# Replacements in an antibody Fv against a Streptomycetaceae helix-turn-helix protein

The target, a helix-turn-helix protein from Streptomycetaceae: MTLSTAPPPIVGPPTLTAEEKLRLYTPEEVFELKLLRWSPRTLLDQAYAKKIPHTKSGGRICFRLDHIWAIQQAGDVNPATRGRRTRAAA

The starting Fv: VH: QVQLVQSGAEVKKPGSSVKVSCKASGGSLYDNVVHWVRQAPGQGLEWMGEILLRINGADYNQRFKGRVTITADESTSTAYMELSSLRSEDTAVYYCARQDEIGGYYALLIWGQGTLVTVSS VL: DIVMTQTPLSLSVTPGQPASISCRSSQSLLLSDGSSSLHWYLQKPGQSPQLLIYEATNRLSGVPDRFSGSGSGTDFTLKISRVEAEDVGVYYCMQMLEDPNTFGQGTKLEIK

Backbone model:
């Protein structure tokens, strides 16, 4: 959609299409797309340790965007936010 | 070649527990996911759960209602499966199997020899 | 749970003749790369299962080329072009798309 000339609103999480909501990312894809800063091994270990939301497909730990969003939000620090992370385009 | 060696056959009474071990020979399980699969006499294969050994992190088939516990000893490359509150229906051969990546995909490649557990009064 | 249905449950085949085993899943096994998370195992009498075909169509190294897998999504077939005596046993399909992983009921292959 065409952006207006008004000051941009405060950005919340993007509205996802149905397809984007269903897409599964491997730990390698999460890392390569810079959606999280953790290595693929750390993502795997955190998932098997039950510390982060995830799913499993094809015997491989995978993440939906809502999982990745939740992991990003858990990393936020209150009261001083460390800064907002820029999401990679899907 | 890597082989998975399981503990010996067991005879158990209903209501007791059994713990089956699975150890790698000629290799390691530390970085591997190990699965447990059972087979009742004359029946098909049933998946019970899996574990990533290096973090001792397991996932389970819910049909066992929390009766199964899968653990690992990373230092000895040994996985364990414990089944509690045993019933006669739990009489089966219990297999461990190592998940490997083959051609970019995961499959259960290396299987243990199986452990017969007989539950009878 | 994804239900895996094999047909037939039993086969009796003259040596040298072909055999075909069907496996159907209750939901699609497709992954994002277009492959299907479906594996075929043979359990010979008194032995542990052994992997034959991974990801529906890929023959494991060392498996004779008379074995082939085909299909995608929900319908899968294992074919043996010329059955030999060493092929006797029970054939299982297995899905690994999601937990709990599930197997078909098995297809017993015998030589007549």
């Amino acid at each position: 959609m065409t952006l207006s000339t008004a000051p941009p609103p405060i950005v919340g999480p993007p509205t996802l299409t149905a397809e984007e909501k269903l897409r599964l990312y491997t730990p390698e894809e999460v890392f390569e797309l810079k959606l999280l800063r953790w290595s693929p091994r750390t993502l795997l270990d955190q998932a098997y340790a039950k510390k982060i939301p995830h799913t499993k497909s094809g015997g491989r730990i995978c993440f939906r965007l809502d999982h990745i969003w939740a992991i990003q939000q858990a990393g936020d620090v209150n009261p001083a936010t460390r800064g907002r992370r820029t999401r990679a385009a899907a | 070649q890597v082989q998975l060696v399981q503990s010996g056959a067991e005879v158990k009474k209903p209501g007791s527990s059994v713990k089956v071990s699975c150890k790698a020979s000629g290799g390691s399980l530390y970085d591997n996911v190990v699965h447990w699969v059972r087979q009742a006499p004359g029946q098909g294969l049933e998946w019970m759960g899996e574990i990533l050994l290096r973090i001792n992190g397991a996932d389970y088939n819910q049909r066992f209602k929390g009766r199964v516990t899968i653990t690992a000893d990373e230092s000895t490359s040994t996985a364990y499966m414990e089944l509690s509150s045993l019933r006669s229906e739990d009489t089966a051969v219990y297999y461990c199997a190592r998940q490997d990546e083959i051609g970019g995909y995961y499959a259960l490649l290396i299987w243990g020899q199986g452990t017969l557990v007989t539950v009878s009064s | 749970d994804i239900v895996m249905t094999q047909t037939p449950l039993s086969l009796s085949v003259t040596p040298g003749q072909p055999a075909s085993i069907s496996c159907r899943s209750s939901q699609s096994l497709l992954l994002s790369d277009g492959s299907s998370s479906l594996h075929w195992y043979l359990q010979k009498p008194g032995q542990s299962p052994q992997l034959l075909i991974y990801e529906a169509t890929n023959r494991l190294s060392g498996v004779p080329d008379r074995f082939s897998g085909s299909g995608s999504g929900t319908d899968f077939t294992l074919k043996i072009s010329r059955v030999e005596a060493e092929d006797v046993g029970v054939y299982y399909c297995m899905q690994m798309l999601e937990d709990p992983n599930t197997f078909g009921q098995g297809t017993k292959l015998e030589i007549k």

The site spans a helical face of the target (R41, L44, D45, Y48, A49), the loop residue K50, and a strand-and-loop stretch from K56 to R60, with L22, R23 and L24 nearby. It is rich in positive charge. The starting Fv meets target R41, K50, K56 and R60 with acidic side chains and packs nonpolar ones around target Y48.

Binder residues are marked heavy or light and numbered sequentially along each chain. All structures and outcomes here come from computational prediction, and none has been measured. The starting Fv is the first running best.

## Round 1: light L31V

Problem: Light L31 in CDR-L1 rests against target S57. What does a shorter valine do?

Solution: It is predicted to weaken binding. The model cannot place valine reliably, but leucine's extra reach may matter.

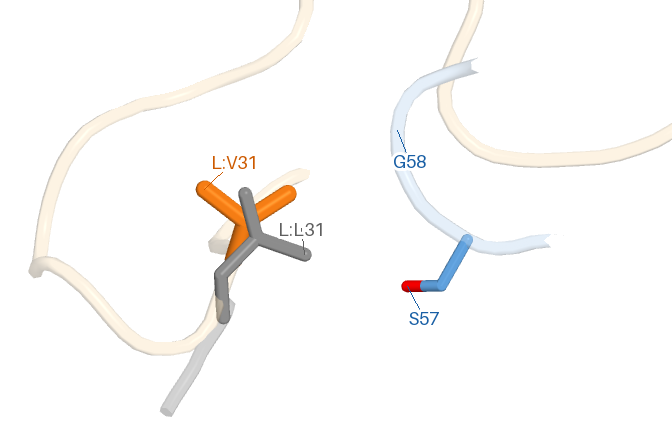
Light L31V beside target S57 and G58, with the old side chain gray, the new one orange and target residues blue. These views use one predicted model apiece and draw its polar contacts as dashes; the discussion ignores those that don't recur across predictions.

## Round 2: heavy D59W

Problem: Heavy D59 in CDR-H2 forms salt bridges with target K50 and K56. How does tryptophan fare?

Solution: The predicted effect is negative. The new contacts are uncertain, though a bulky ring probably suits the lysines less than a compact polar group.

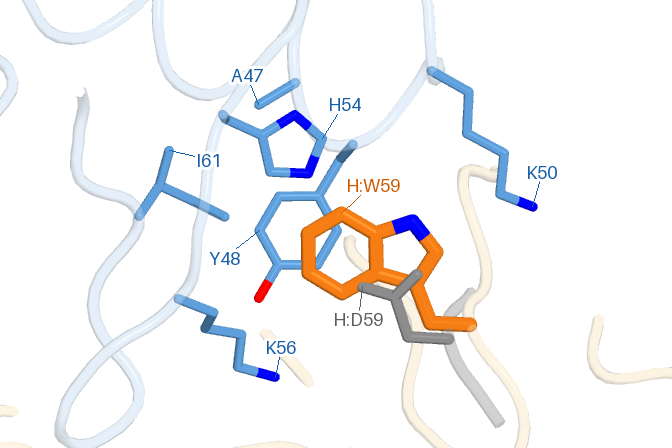
Heavy D59W with target Y48, K50 and K56.

## Round 3: heavy G57D

Problem: Heavy G57 in CDR-H2 grazes target Y48. What happens with aspartate?

Solution: The replacement is predicted to be strongly deleterious. No dependable pose emerges; the loop may need glycine's small size or backbone freedom.

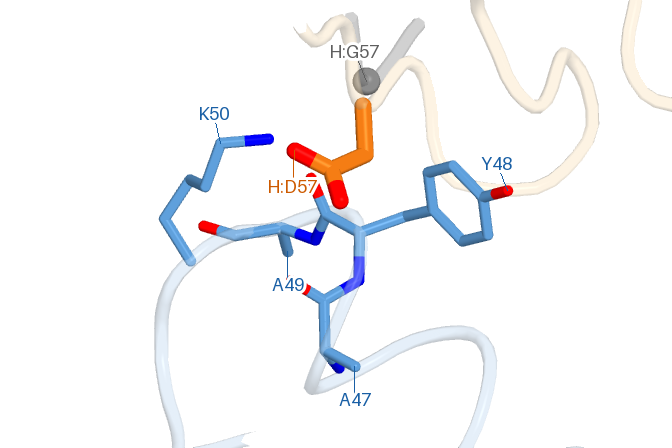
Heavy G57D laid onto the earlier pose, near target Y48, A49 and K50.

## Round 4: heavy D59S

Problem: What if serine replaces heavy D59, the partner of target K50 and K56?

Solution: Binding is predicted to weaken. Serine's placement is unclear, but it is uncharged and may be too short to engage either lysine.

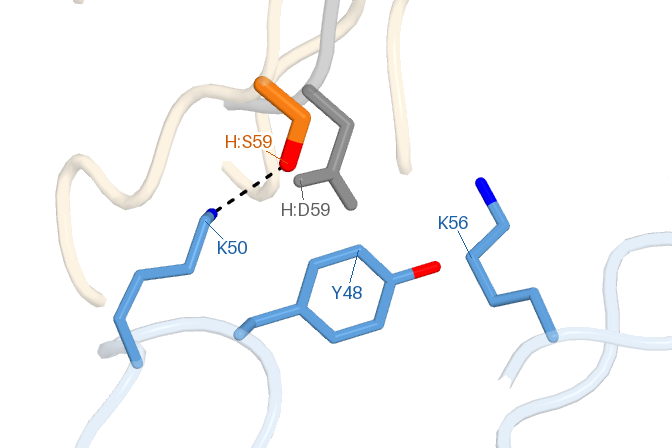
Heavy D59S with target Y48, K50 and K56.

## Round 5: heavy G57A and heavy Q99K

Problem: Heavy G57 skims target Y48, while heavy Q99 in CDR-H3 hydrogen-bonds to the backbone of target G59. What do alanine and lysine do together?

Solution: The predicted effect is strongly negative, and the geometry is unresolved. Losing glycine or adding positive charge near a basic site could each be responsible.

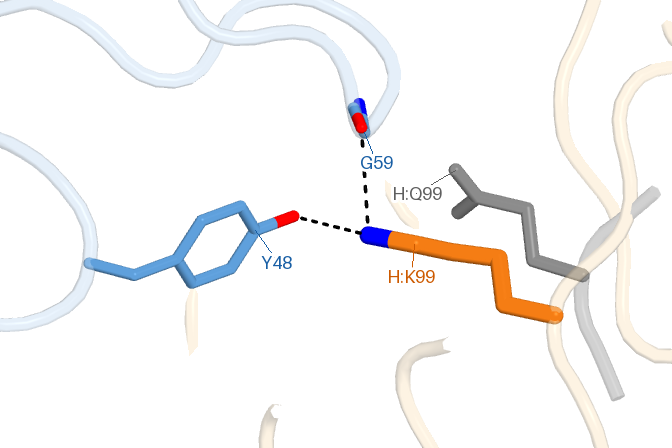
Heavy Q99K with target Y48 and G59.

## Round 6: light S32Q

Problem: Light S32 in CDR-L1 has no lasting contact with the target. Does glutamine change anything?

Solution: It is predicted to strengthen binding and joins the running best. Light Q32 lies against target R23 and L24 and hydrogen-bonds to the latter's backbone. Its length apparently brings a further patch within reach.

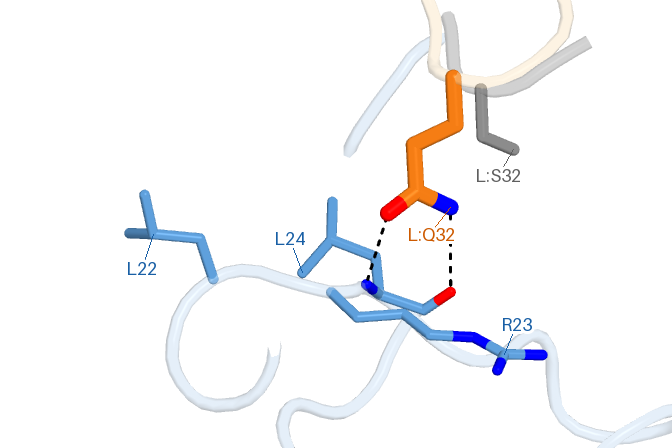
Light S32Q with target L22, R23 and L24.

## Round 7: heavy Y30D and heavy R54Y

Problem: Heavy Y30 in CDR-H1 brushes target R41. Heavy R54 in CDR-H2 packs against that like-charged arginine and forms a salt bridge with target D45. How do aspartate and tyrosine compare?

Solution: Together they are predicted to weaken binding greatly. Neither can be placed with confidence. Losing the salt bridge is a plausible cause, though this round cannot separate the replacements.

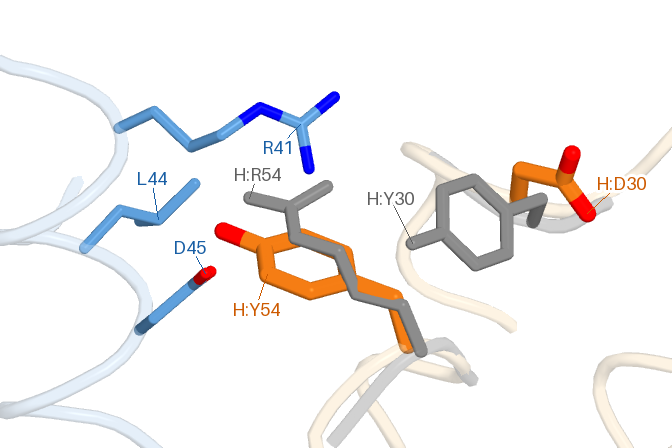
Heavy Y30D and R54Y laid onto the earlier pose, near target R41, L44 and D45.

## Round 8: heavy R54Y and heavy Y106F

Problem: Heavy R54 pairs with target D45, and heavy Y106 in CDR-H3 lies against target G59 and R60. What follows when they become tyrosine and phenylalanine?

Solution: The pair is predicted to be strongly deleterious. Heavy Y54 retains only target R41, heavy F106 retains only target R60, and heavy D31 loses its salt bridge to target R41. Any of these losses could contribute.

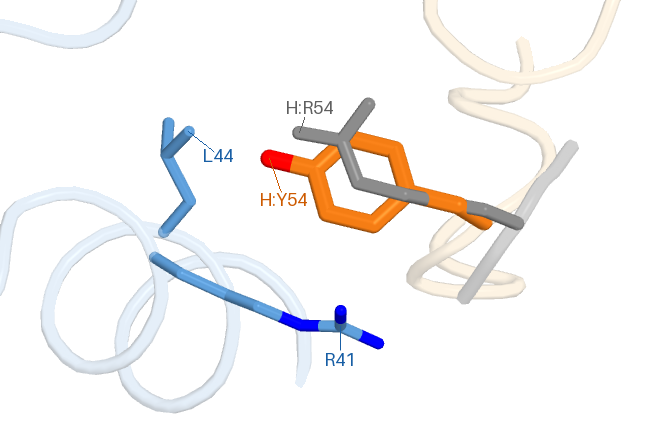
Heavy R54Y near target R41 and L44, with the old binder laid onto the new pose.

## Round 9: light N101Y

Problem: Light N101 in CDR-L3 makes no consistent target contact. What does a larger tyrosine do?

Solution: It is predicted to be neutral and is not kept. The ring only grazes target K56 and G59, probably too lightly to matter.

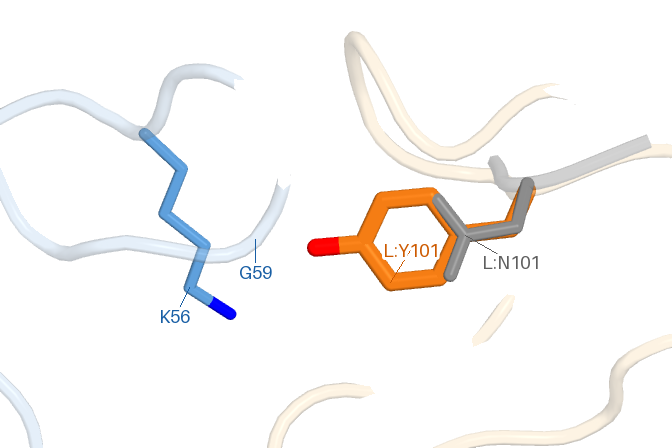
Light N101Y with target K56 and G59.

## Round 10: light Q32E

Problem: Light Q32 contacts target R23 and L24, hydrogen-bonding to the backbone there. How does the similarly shaped glutamate fare?

Solution: The predicted effect is strongly negative. The same contacts persist, so they do not explain the result. One possibility is that this spot prefers an amide, which can donate hydrogen bonds as well as accept them.

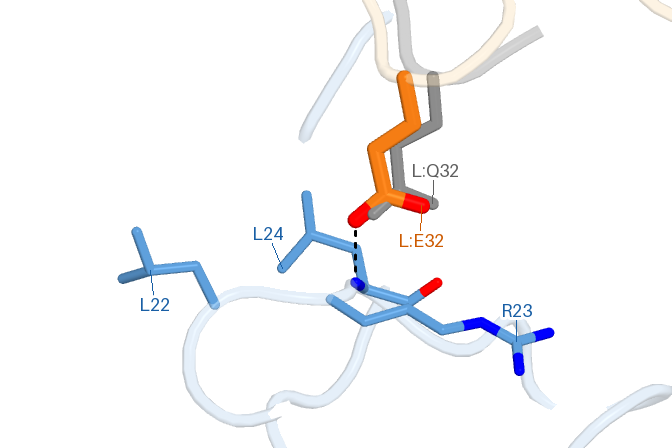
Light Q32E with target L22, R23 and L24.

## Round 11: heavy I55L

Problem: Heavy I55 in CDR-H2 sits against target D45, Y48 and A49. What does its isomer leucine do?

Solution: Binding is predicted to weaken sharply. The pose is uncertain, but a branch farther from the backbone may fit poorly against the helix.

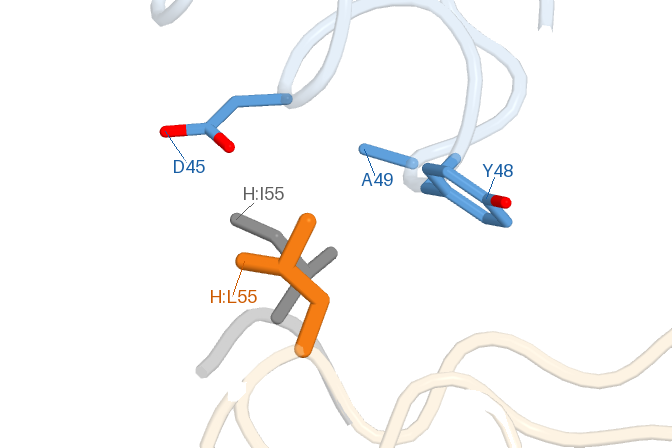
Heavy I55L with target D45, Y48 and A49.

## Round 12: heavy I55V

Problem: What if valine replaces heavy I55 against target D45, Y48 and A49?

Solution: This is predicted to be beneficial and enters the running best. Heavy V55 keeps target D45 and Y48 but gives up A49. Valine branches at the beta carbon, like isoleucine and unlike leucine, so it may preserve the fit with less crowding.

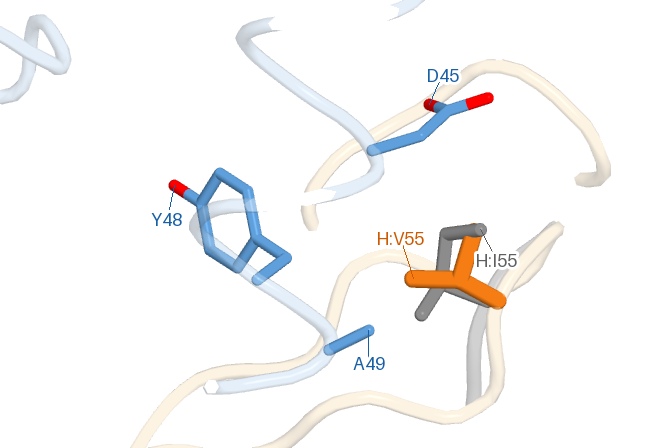
Heavy I55V with target D45, Y48 and A49.

## Round 13: heavy D31K

Problem: Heavy D31 in CDR-H1 forms a salt bridge with target R41. What does reversing its charge do?

Solution: Lysine is predicted to be deleterious. It finds no stable partner, and light Q32 loses its packing against target R23. Trading attraction for repulsion is the likely cause.

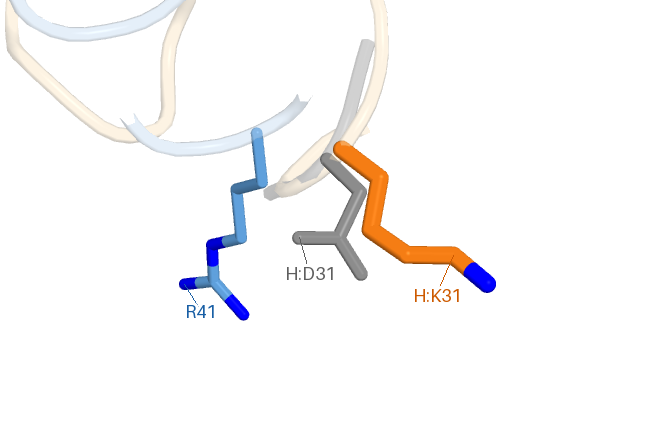
Heavy D31K with target R41.

## Round 14: heavy D59N and light D99E

Problem: Heavy D59 forms salt bridges with target K50 and K56, and light D99 in CDR-L3 also pairs with the latter. How do asparagine and glutamate fare together?

Solution: The predicted effect is positive, and both join the running best. Heavy N59 hydrogen-bonds to target K50, light E99 adds packing to its salt bridge with target K56, and heavy E50 gains packing against target Y48. The lysines may be better shared this way, but neither replacement can be credited alone.

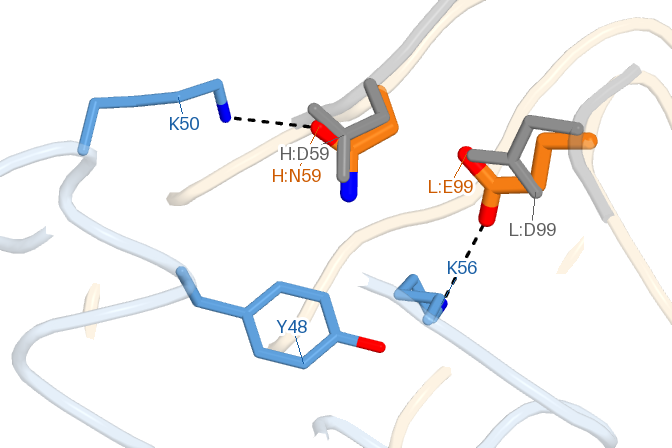
Heavy D59N and light D99E with target Y48, K50 and K56.

## Round 15: heavy E101Q

Problem: Heavy E101 in CDR-H3 forms a salt bridge with target R60. What happens with uncharged glutamine?

Solution: Predicted binding is about unchanged, so the running best stays. Glutamine only brushes target R60, but heavy Q99 gains a hydrogen bond to the backbone of target G59, and light L31 gains packing against target G58. These may offset the lost bridge.

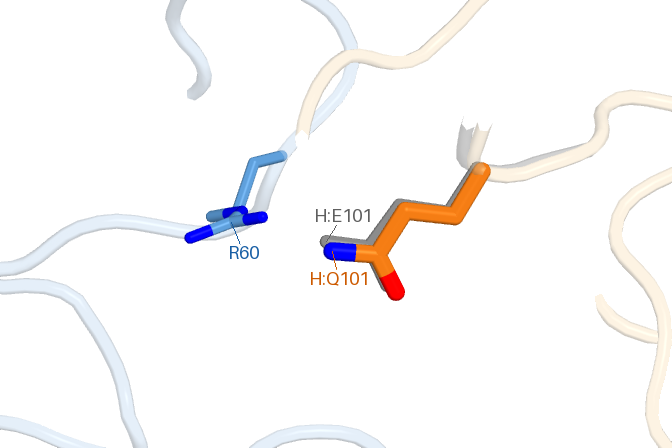
Heavy E101Q with target R60.

## Round 16: heavy R54A

Problem: Heavy R54 lies against target R41 and pairs with target D45. What does trimming it to alanine do?

Solution: It is predicted to weaken binding greatly. Only a faint contact with target R41 remains. Arginine's packing and salt bridge apparently outweigh any like-charge repulsion.

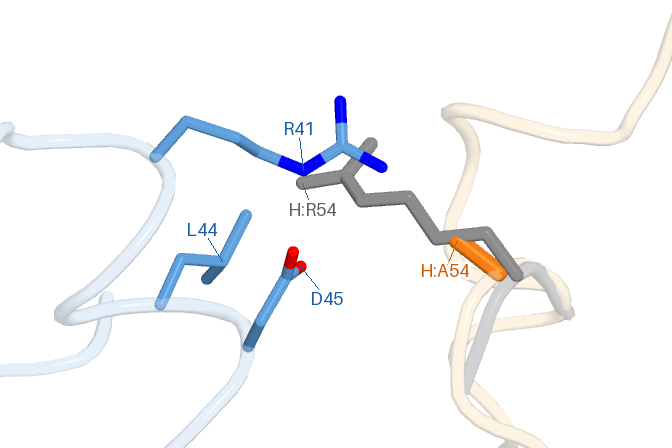
Heavy R54A with target R41, L44 and D45.

## Round 17: heavy Y105F and light S37T

Problem: Heavy Y105 in CDR-H3 skims target R60, and light S37 in CDR-L1 just reaches target G58. What do phenylalanine and threonine do?

Solution: They are predicted to be strongly deleterious together. Heavy F105 has no lasting contact, light T37 packs against target G58, and heavy Q99 gains a hydrogen bond to the backbone of target G59. These shifts do not account for so large an effect.

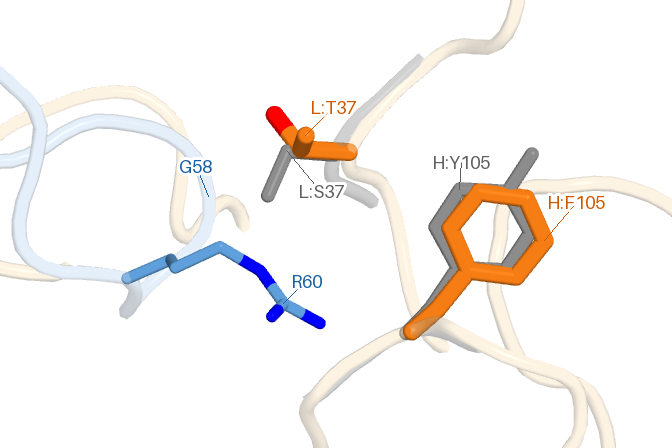
Heavy Y105F and light S37T with target G58 and R60.

## Round 18: light Q32S

Problem: Light Q32 engages target R23 and L24. How does serine fare in the current running best?

Solution: The predicted effect is negative. The packing and backbone hydrogen bond disappear, supporting the idea that glutamine's reach matters.

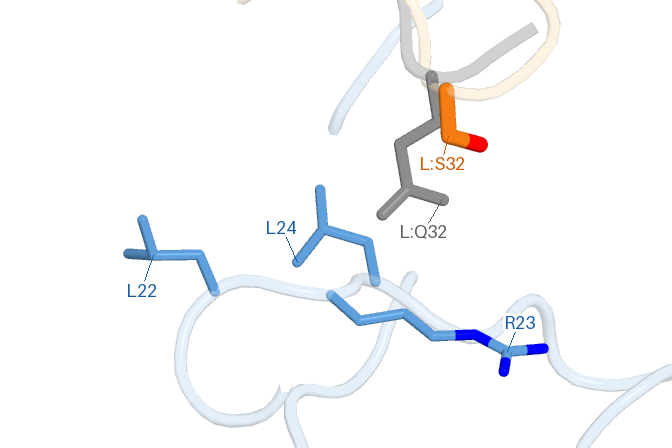
Light Q32S with target L22, R23 and L24.

## Heavy I55V and D59N with light S32Q and D99E

The overall best design comes from round 14: VH: QVQLVQSGAEVKKPGSSVKVSCKASGGSLYDNVVHWVRQAPGQGLEWMGEILLRVNGANYNQRFKGRVTITADESTSTAYMELSSLRSEDTAVYYCARQDEIGGYYALLIWGQGTLVTVSS VL: DIVMTQTPLSLSVTPGQPASISCRSSQSLLLQDGSSSLHWYLQKPGQSPQLLIYEATNRLSGVPDRFSGSGSGTDFTLKISRVEAEDVGVYYCMQMLEEPNTFGQGTKLEIK

It is predicted to bind far more strongly than the start, with moderate confidence in the modelled interface.

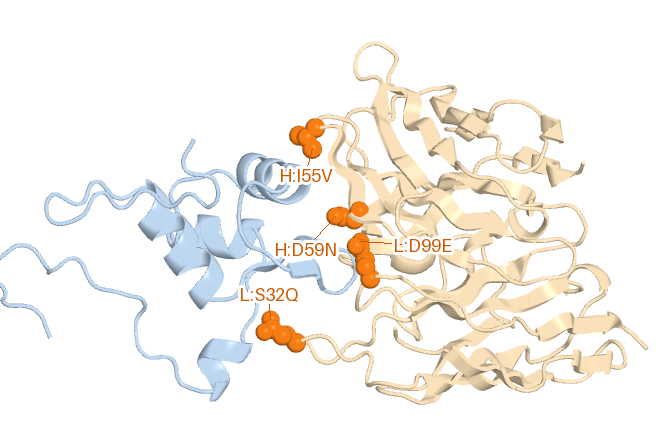
The whole final complex, with the target pale blue, the binder pale orange and side chains that differ from the start as orange spheres.

## What this target wants from a binder

On the helical face, the predictions favor an acid at heavy 31 for target R41, arginine at heavy 54 for target D45, and a small beta-branched residue at heavy 55. Heavy V33, E50 and L52 surround target Y48, though none is varied here.

For target K50 and K56, they favor heavy N59 together with light E99, alongside heavy E50. Light L31 and heavy Y106 pack along the target's S57 to R60 stretch, while light M96 and L97 hold it through backbone hydrogen bonds. The charge at heavy 101 appears dispensable. At light 32, a long neutral amide suits target R23 and L24.

The predictions argue against lysine at heavy 31, losing heavy R54 or G57, leucine at heavy 55, tryptophan or serine at heavy 59, valine at light 31, glutamate or serine at light 32, and combining heavy Y105F with light S37T.